Q: Which surface does this 72-residue minibinder cover on its target, a DUF305 domain-containing protein from Streptomyces?

Target: MTDLATGGPKKALLAALLCTLTVSGCAGATQPSGPAAAPTAAIGSHGTESSPEPASASPGGLTATDIGWIQLMIAMDDQARHILLLASERSDSTDLKSWAADTVEHHRAELATLRALLAQAAIPDDSPHEGHDMPGMVNAQELQAMEAARGPHFDRLLRSAMLEHFTQARKMAASVRKAEASGEVKKLALATESSAADSQRRLQSI

Starting binder: NAEERQKIADAAAYALIFYVQKQIDNKGVSLKEKKEILKKAKEYIAKHASEFSEDAQSFAAFMLQFFEDQLQ

A model of the two together, with the target as the first chain:
């Protein structure tokens, strides 16, 4: 695939990216590429014309930015729940274990709301960001270290990962609210920001 | 084929977004340079948007907004 790697700045970066495709992704993508016209809009329901910013229509009116935030938050929250659940076996701190159990419940509720928004928009919840090293998530080596740690060492790893998680979750929630998000996304992002701040403060107090 | 082209385009979009994140986190890169890198990334994503899967497009849309806010 000879691209237009015409001299330009940083073309090495783009060329390298094109070369990487050959390796991983070959996982025989089952694509649910919903048969294009799945939406009834083409025929009976009122053409796609829709007033440009009826944005307030329904949860199905999610913007690309809304969807991107939701999918990323699902990935972040799923990982956070996984590492929080390790605390019951790996921490010796009663306070930290209690905090972790409470936080798992908060994340479970948040995940349910995030997934409901995707379902209402008929968007598959197939974890498109799994495996990416994002701010606010731990990478594979960090996760393996946490899964092997116990006692005070585990506690330090958990605290560090969760503080970073909440820091990024708050910033991302604030950002999606600025992006002309749908009303339901704005409400959820505000709740997410507040819940993350509360959980972070409680963690720092113990 | 079209699926392979989309996978290539998606990979480029993801790598560009991660590159921008790395530059924003780089203390050796000035704010002015970070903003220019972000501006060029936004131009690239906008020009090639129709080549990306919906997932890649949504990811890029949010991350570009997030980067903008960090450089505010």
């Amino acid at each position: 695939m000879t691209d237009l790697a015409t001299g330009g700045p940083k073309k090495a970066l783009l060329a390298a990216l094109l070369c990487t495709l050959t390796v991983s992704g070959c996982a025989g993508a089952t694509q649910p590429s919903g048969p294009a016209a799945a939406p009834t809009a083409a025929i009976g329901s009122h053409g796609t014309e829709s007033s440009p910013e009826p944005a307030s229509a329904s949860p199905g009116g999610l913007t690309a930015t809304d969807i991107g935030w939701i999918q990323l938050m699902i990935a972040m929250d799923d990982q956070a729940r996984h590492i929080l659940l390790l605390a019951s076996e790996r921490s010796d701190s009663t306070d930290l274990k209690s905090w972790a159990a409470d936080t798992v419940e908060h994340h479970r509720a948040e995940l349910a709301t995030l997934r409901a928004l995707l379902a209402q928009a008929a968007i598959p919840d197939d974890s498109p960001h799994e495996g990416h090293d994002m701010p606010g998530m731990v990478n594979a080596q960090e996760l393996q270290a946490m899964e092997a740690a116990r006692g005070p060492h585990f506690d330090r790893l958990l605290r560090s990962a969760m503080l970073e998680h909440f820091t990024q979750a708050r910033k991302m929630a604030a950002s999606v609210r600025k992006a002309e998000a749908s009303g339901e996304v704005k409400k959820l992002a505000l709740a997410t920001e507040s819940s993350a701040a509360d959980s972070q403060r409680r963690l720092q107090s113990i | 084929n079209a699926e392979e082209r989309q996978k290539i385009a998606d990979a480029a979009a993801y790598a560009l977004i991660f590159y921008v994140q790395k530059q924003i986190d780089n203390k050796g890169v000035s704010l002015k340079e970070k903003k220019e890198i972000l501006k060029k990334a936004k131009e690239y994503i906008a020009k090639h948007a129709s080549e990306f899967s919906e997932d890649a497009q949504s990811f890029a849309a949010f991350m570009l907004q997030f980067f903008e806010d960090q450089l505010q």

A: It covers a largely hydrophobic patch formed by the target's helices around Trp69 and Met172, along with a neighboring loop that carries His132, Met134 and Pro135. The binder's third helix lies across the patch, and its first helix meets the loop. The structures and binding effects described here are all computed, not measured. Each trial alters the baseline, meaning the best design so far.

Q: What do F62L and F66Y do in the binder's third helix?

A: Predicted affinity falls sharply. Binder Phe62 rests against the target's Thr65, Gly68, Trp69, Leu72, Met172 and Val176, whereas leucine reaches only Gly68, Trp69 and Leu72. Binder Tyr66 keeps the contacts with target Lys171 and Met172 and adds a hydrogen bond to Gln168, apparently too little to offset the lost packing.

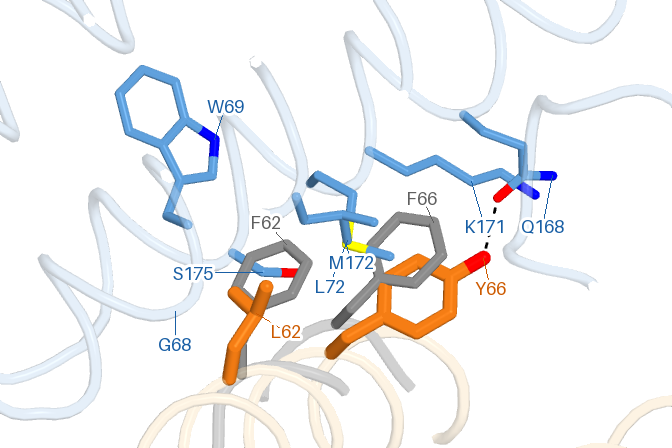
F62L and F66Y near target Trp69, Leu72, Gln168 and Met172, with old side chains gray, new ones orange and target residues blue. Each close-up shows one of several predicted models, with close polar atoms joined by dashes; the description keeps to bonds found in a majority of the models.

Q: What about Q21F in the first helix, with A61S in the third?

A: The modelled interface improves, and both swaps enter the baseline. Binder Gln21 touches only target Pro135, while phenylalanine also reaches Met134, Gln168 and Met172, largely nonpolar company that suits a ring. Binder Ser61 stays against target Ala64 and adds a hydrogen bond to Thr65. The binder also shifts, forming a salt bridge from its Lys22 to target Asp133. Either swap could explain the gain.

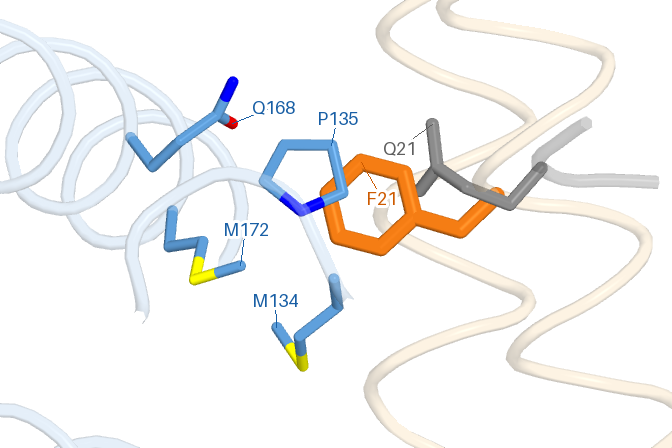
Q21F beside target Met134, Pro135, Gln168 and Met172.

Q: How do R5Q and F62I fare?

A: They are strongly disfavored by the calculation, which finds no reliable placement for the binder. Its Arg5, in the first helix, has no lasting target contact, so suspicion falls on position 62. Branched isoleucine is hydrophobic but probably cannot fill the space of a flat ring.

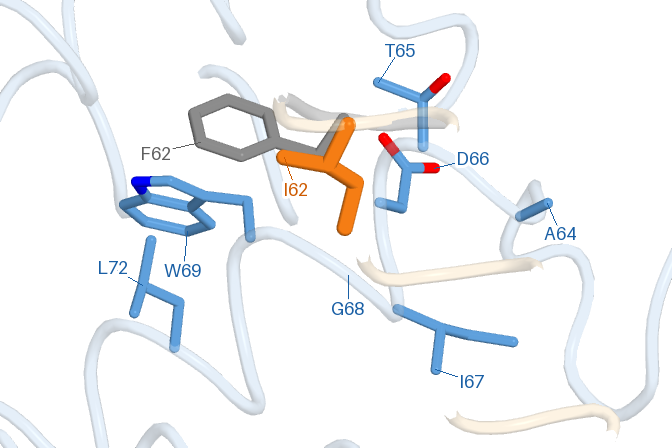
F62I overlaid on the earlier pose, near target Thr65, Gly68, Trp69 and Leu72.

Q: And F59L with F66N, both in the third helix?

A: Computed binding goes down steeply. In the baseline, binder Phe59 touches target Leu72, and binder Phe66 lies against target Lys171, Met172 and Ser175. The variant's position is uncertain, but trading these rings for a smaller leucine and a polar asparagine plausibly removes much hydrophobic cover.

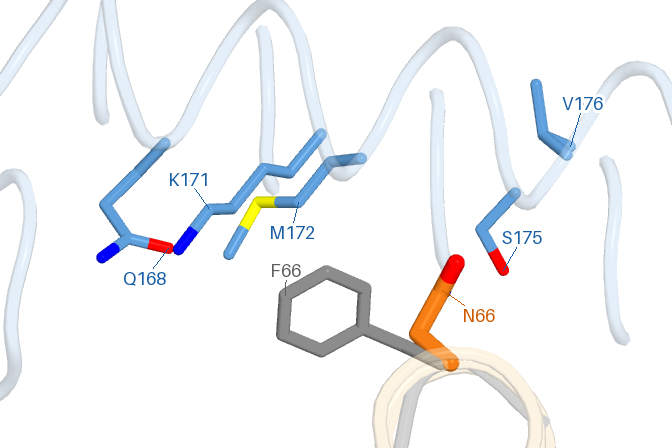
F66N overlaid on the earlier pose, near target Lys171, Met172 and Ser175.

Q: What happens along that helix with S58T and F62H?

A: This is expected to be a much weaker binder, and its docking is unresolved. Threonine adds a branch where binder Ser58 meets target Ile67. Histidine keeps a ring at binder position 62, but a smaller, more polar one that may suit target Trp69 and Leu72 poorly.

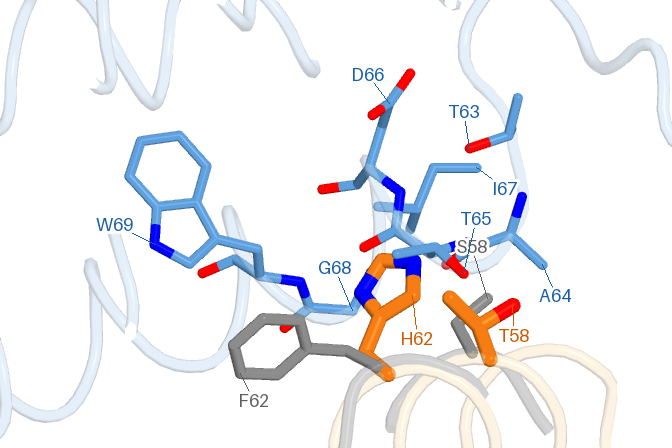
F62H and S58T on the earlier pose, near target Ile67, Gly68 and Trp69.

Q: Suppose R5Q is paired with F21M?

A: The modelled interface deteriorates markedly. Binder position 5 still has no stable partner. Met21 keeps target Pro135 but loses the ring's contacts with Met134, Gln168 and Met172, and the salt bridge to target Asp133 disappears as the binder moves. A flexible hydrophobic chain seems a poor substitute for the ring.

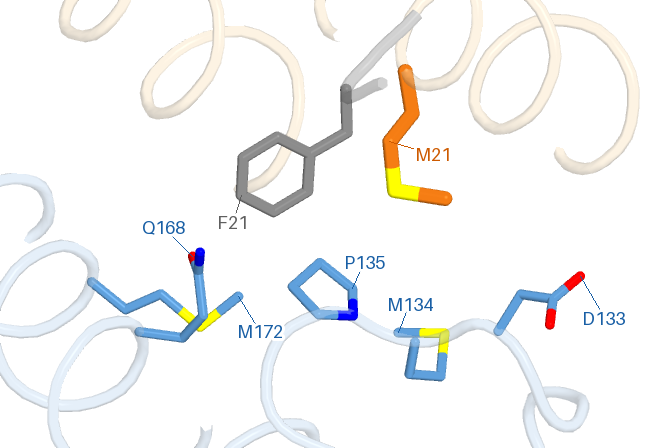
F21M beside target Asp133, Met134, Pro135, Gln168 and Met172.

Q: What comes of Y19F, in the first helix, with F66A?

A: Predicted affinity drops a long way, with no dependable bound arrangement. Binder Tyr19 only grazes target Lys11 and gives up just a hydroxyl. Alanine at binder position 66 removes the whole ring from beside target Lys171 and Met172, which is the likelier cost.

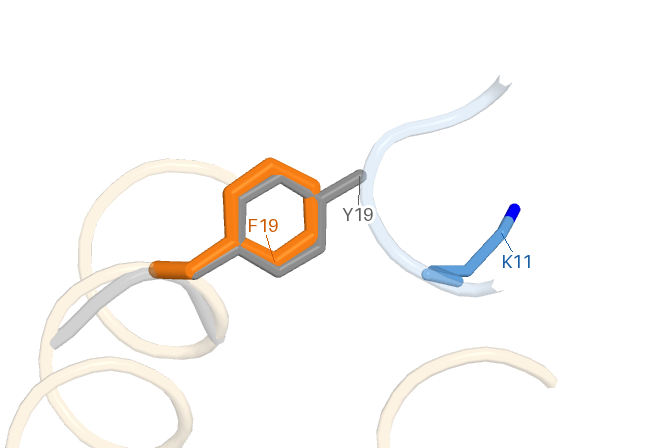
Y19F overlaid on the earlier pose, near target Lys11.

Q: How about I8Q in the first helix, together with F62L?

A: The calculation heavily disfavors the pair and cannot settle where the binder sits. Binder Ile8 has no persistent target contact, so the lost ring at 62 is the more direct explanation, though glutamine might also disturb the binder's own packing.

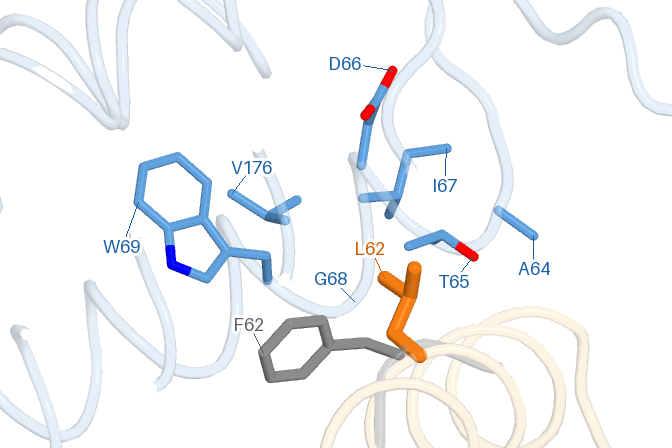
F62L on the earlier pose, near target Thr65, Trp69 and Val176.

Q: And F62L with I37Q, in the second helix?

A: Computed binding again goes far down, and no trustworthy complex emerges. Binder Ile37 does not steadily engage the target either. A similar loss with a different companion swap points toward the shared leucine.

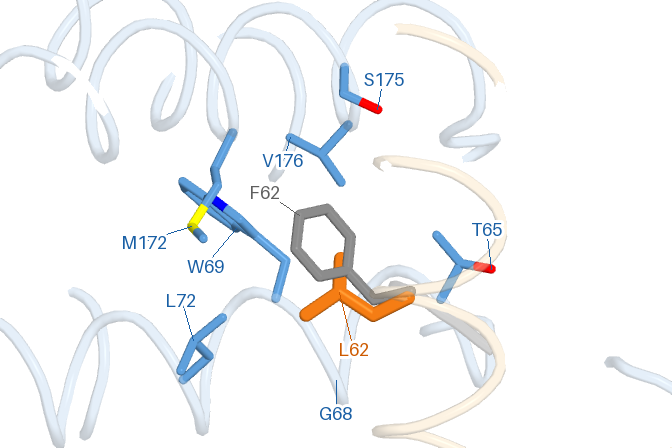
F62L on the earlier pose, near target Trp69, Leu72 and Met172.

Q: What if F62L comes with Q57E, in its own helix?

A: A far weaker binder is expected, also without a clear placement. Glutamate adds a negative charge at a binder position with no regular target partner, and presumably does nothing to replace Phe62's reach toward target Met172 and Val176.

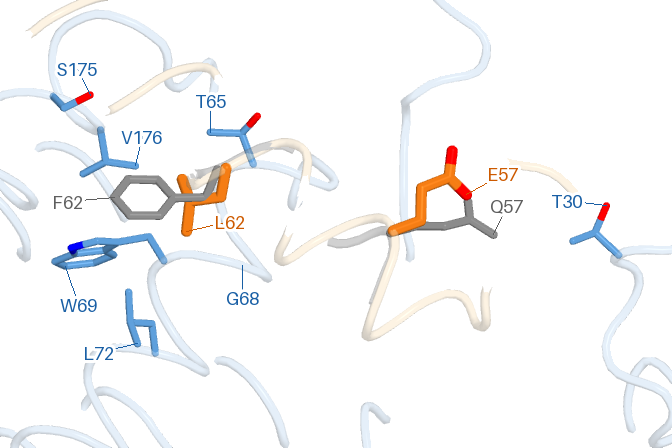
F62L and Q57E on the earlier pose, with target Thr30, Trp69, Leu72 and Val176.

Q: What does the trial of A49S and Q70T show?

A: Predicted affinity falls. Binder position 49, in the second helix, has no stable target contact with either side chain. In the third helix, binder Gln70 leans on target Lys171, and the shorter threonine loses that contact as the pose shifts, which may account for the decline.

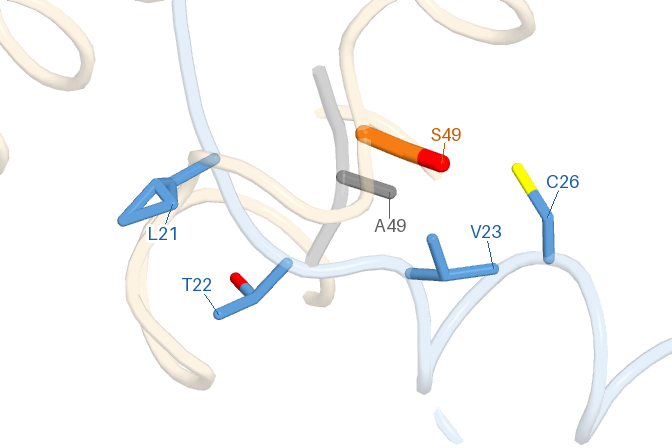
A49S with target Leu21, Thr22, Val23 and Cys26.

Q: And E51R in the second helix, with Q70M?

A: Computed binding goes down sharply, leaving the binder's position in doubt. Methionine removes the amide from the side chain beside target Lys171, while arginine reverses a charge that has no steady target partner. These contacts do not explain so large a loss.

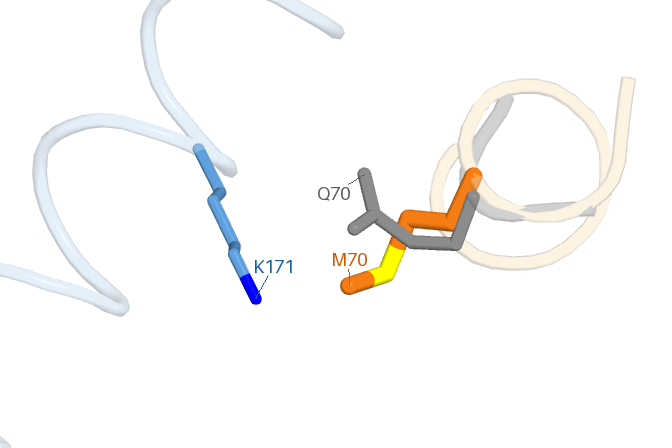
Q70M overlaid on the earlier pose, beside target Lys171.

Q: How do the glutamates of F21E and Q65E behave?

A: They are strongly disfavored by the calculation, and no convincing pose results. Binder Phe21 sits among target Met134, Pro135 and Met172, and binder Gln65, in the third helix, touches target Ala179. Placing charges against such nonpolar groups probably costs hydration with little in return.

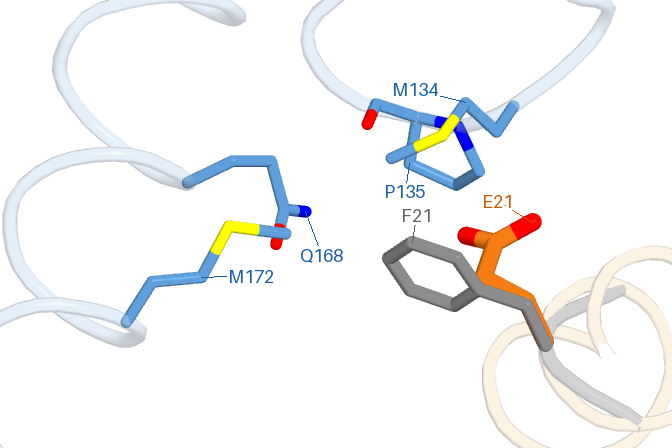
F21E on the earlier pose, near target Met134, Pro135, Gln168 and Met172.

Q: What about A46K in the second helix, with Q65A?

A: Predicted affinity rises, and both swaps join the baseline. Binder Lys46 merely brushes target Thr40, and binder Ala65 gives up the contact with target Ala179, so local contacts explain little. The gain may come from a shift in pose: binder Tyr14 now hydrogen-bonds to the backbone of target Pro128 and settles against His129 and His132. In exchange, binder Phe18 leaves target His132, and binder Phe21 leaves target Met134 and Met172.

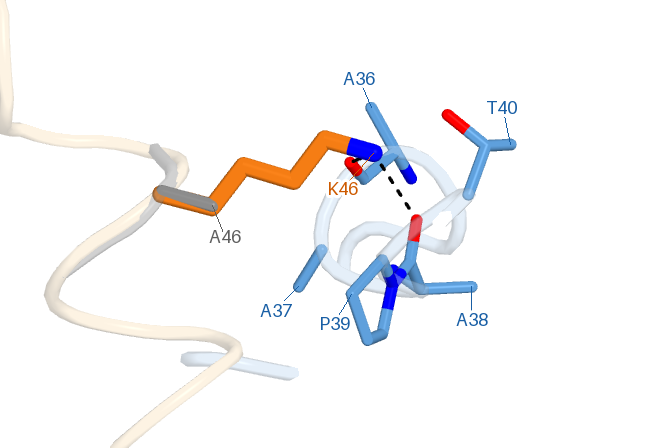
A46K near target Pro39 and Thr40, with the old binder overlaid on the new pose.

Q: On this baseline, what do A11G and F62L do?

A: The modelled interface deteriorates badly. Leucine again loses target Thr65, Met172 and Val176. Glycine removes binder Ala11's faint touch on target His132 and may loosen the first helix, whose contacts slip elsewhere too, including that of binder Tyr14 with target Met134.

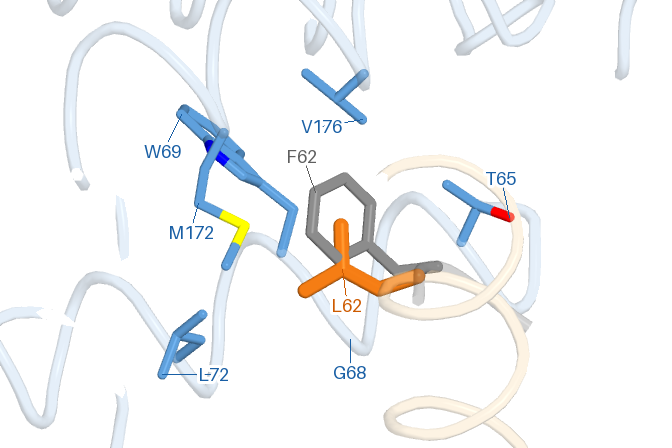
F62L among target Thr65, Gly68, Trp69, Leu72, Met172 and Val176.

Q: What if K46A and S61A restore those original alanines?

A: Computed binding is about level, and the baseline keeps Lys46 and Ser61. The light contact with target Thr40 and the hydrogen bond to target Thr65 both vanish, while packing on Ala64 persists. This suggests that Q21F and Q65A matter more than the swaps that accompany them.

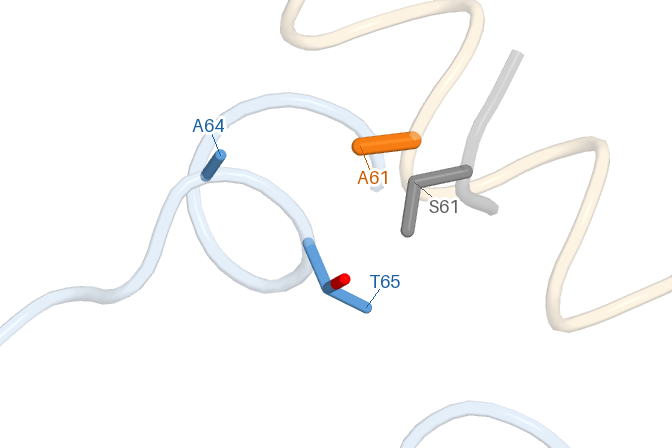
S61A beside target Ala64 and Thr65.

Q: How does F66Y fare with E43K in the second helix?

A: Predicted affinity is essentially unchanged, so neither is carried forward. Binder position 43 has no lasting target contact with either charge. Tyrosine preserves the ring's packing on target Lys171, Met172 and Ser175 and adds a hydrogen bond to Gln168. Its apparent tolerance here further implicates F62L in the first trial.

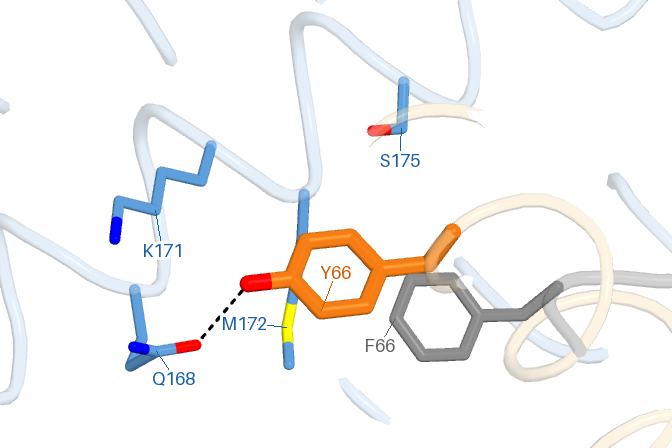
F66Y beside target Gln168, Lys171, Met172 and Ser175.

Q: And F18W in the first helix, with M63Y in the third?

A: The variant is expected to be a much weaker binder. Tryptophan keeps target Met134 but loses Asp133, and tyrosine touches target Leu72 in place of methionine's partners, Pro135 and Met172. Binder Tyr14 also loses its hydrogen bond and its packing on target His129 and Met134. The added bulk may push the binder out of register with the loop.

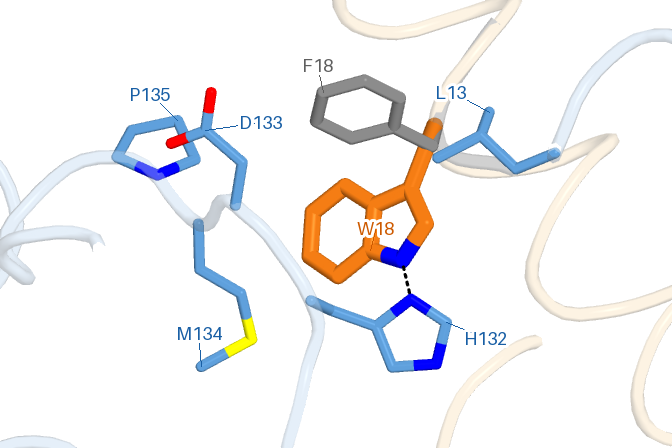
F18W near target His132, Asp133 and Met134, with the old binder overlaid on the new pose.

Q: Which design comes out best overall?

A: It is the one carrying Q21F, A46K, A61S and Q65A. Its predicted binding is far better than the starting design's, and its interface is modelled with confidence.

Final binder: NAEERQKIADAAAYALIFYVFKQIDNKGVSLKEKKEILKKAKEYIKKHASEFSEDAQSFASFMLAFFEDQLQ

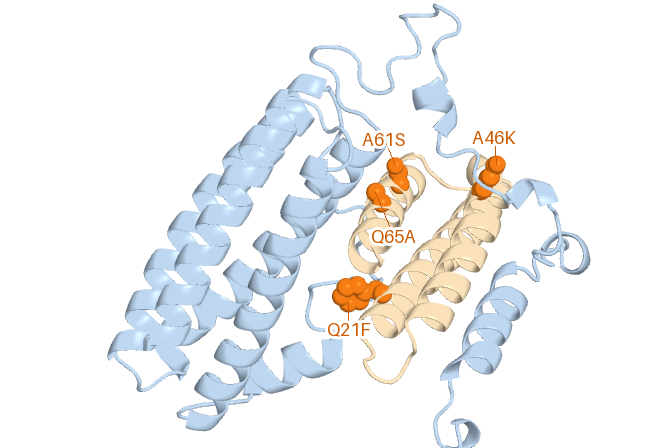
The final complex, with the target pale blue, the binder pale orange and side chains that differ from the start as orange spheres.

Q: What does this target want from a binder?

A: The predictions favor aromatic rings on the helical patch. The clearest case is binder Phe62, spanning from target Thr65 and Trp69 to Met172 and Val176. Every variant with leucine, isoleucine or histidine there is strongly disfavored, although each also carries another swap. Binder position 66 appears to need phenylalanine or tyrosine against target Lys171 and Met172.

Along the target's loop from Pro128 to Pro135, the favored design uses binder Tyr14, Phe18, Phe21, Phe59 and Met63. It also has polar links that no swap tests, from binder Asp55 to target Gln71 and from binder Asp69 to target Ser175 and Lys178. Small side chains seem to suffice at binder positions 61 and 65: serine or alanine at the former, alanine at the latter.

With the caution that swaps come in pairs, the predictions argue against removing the binder's rings at 21, 62 or 66, putting negative charges at 21 and 65, enlarging 18 and 63 together, or replacing Gln70 with threonine or methionine. They appear to reward well-fitted hydrophobic packing more than an extra side-chain hydrogen bond.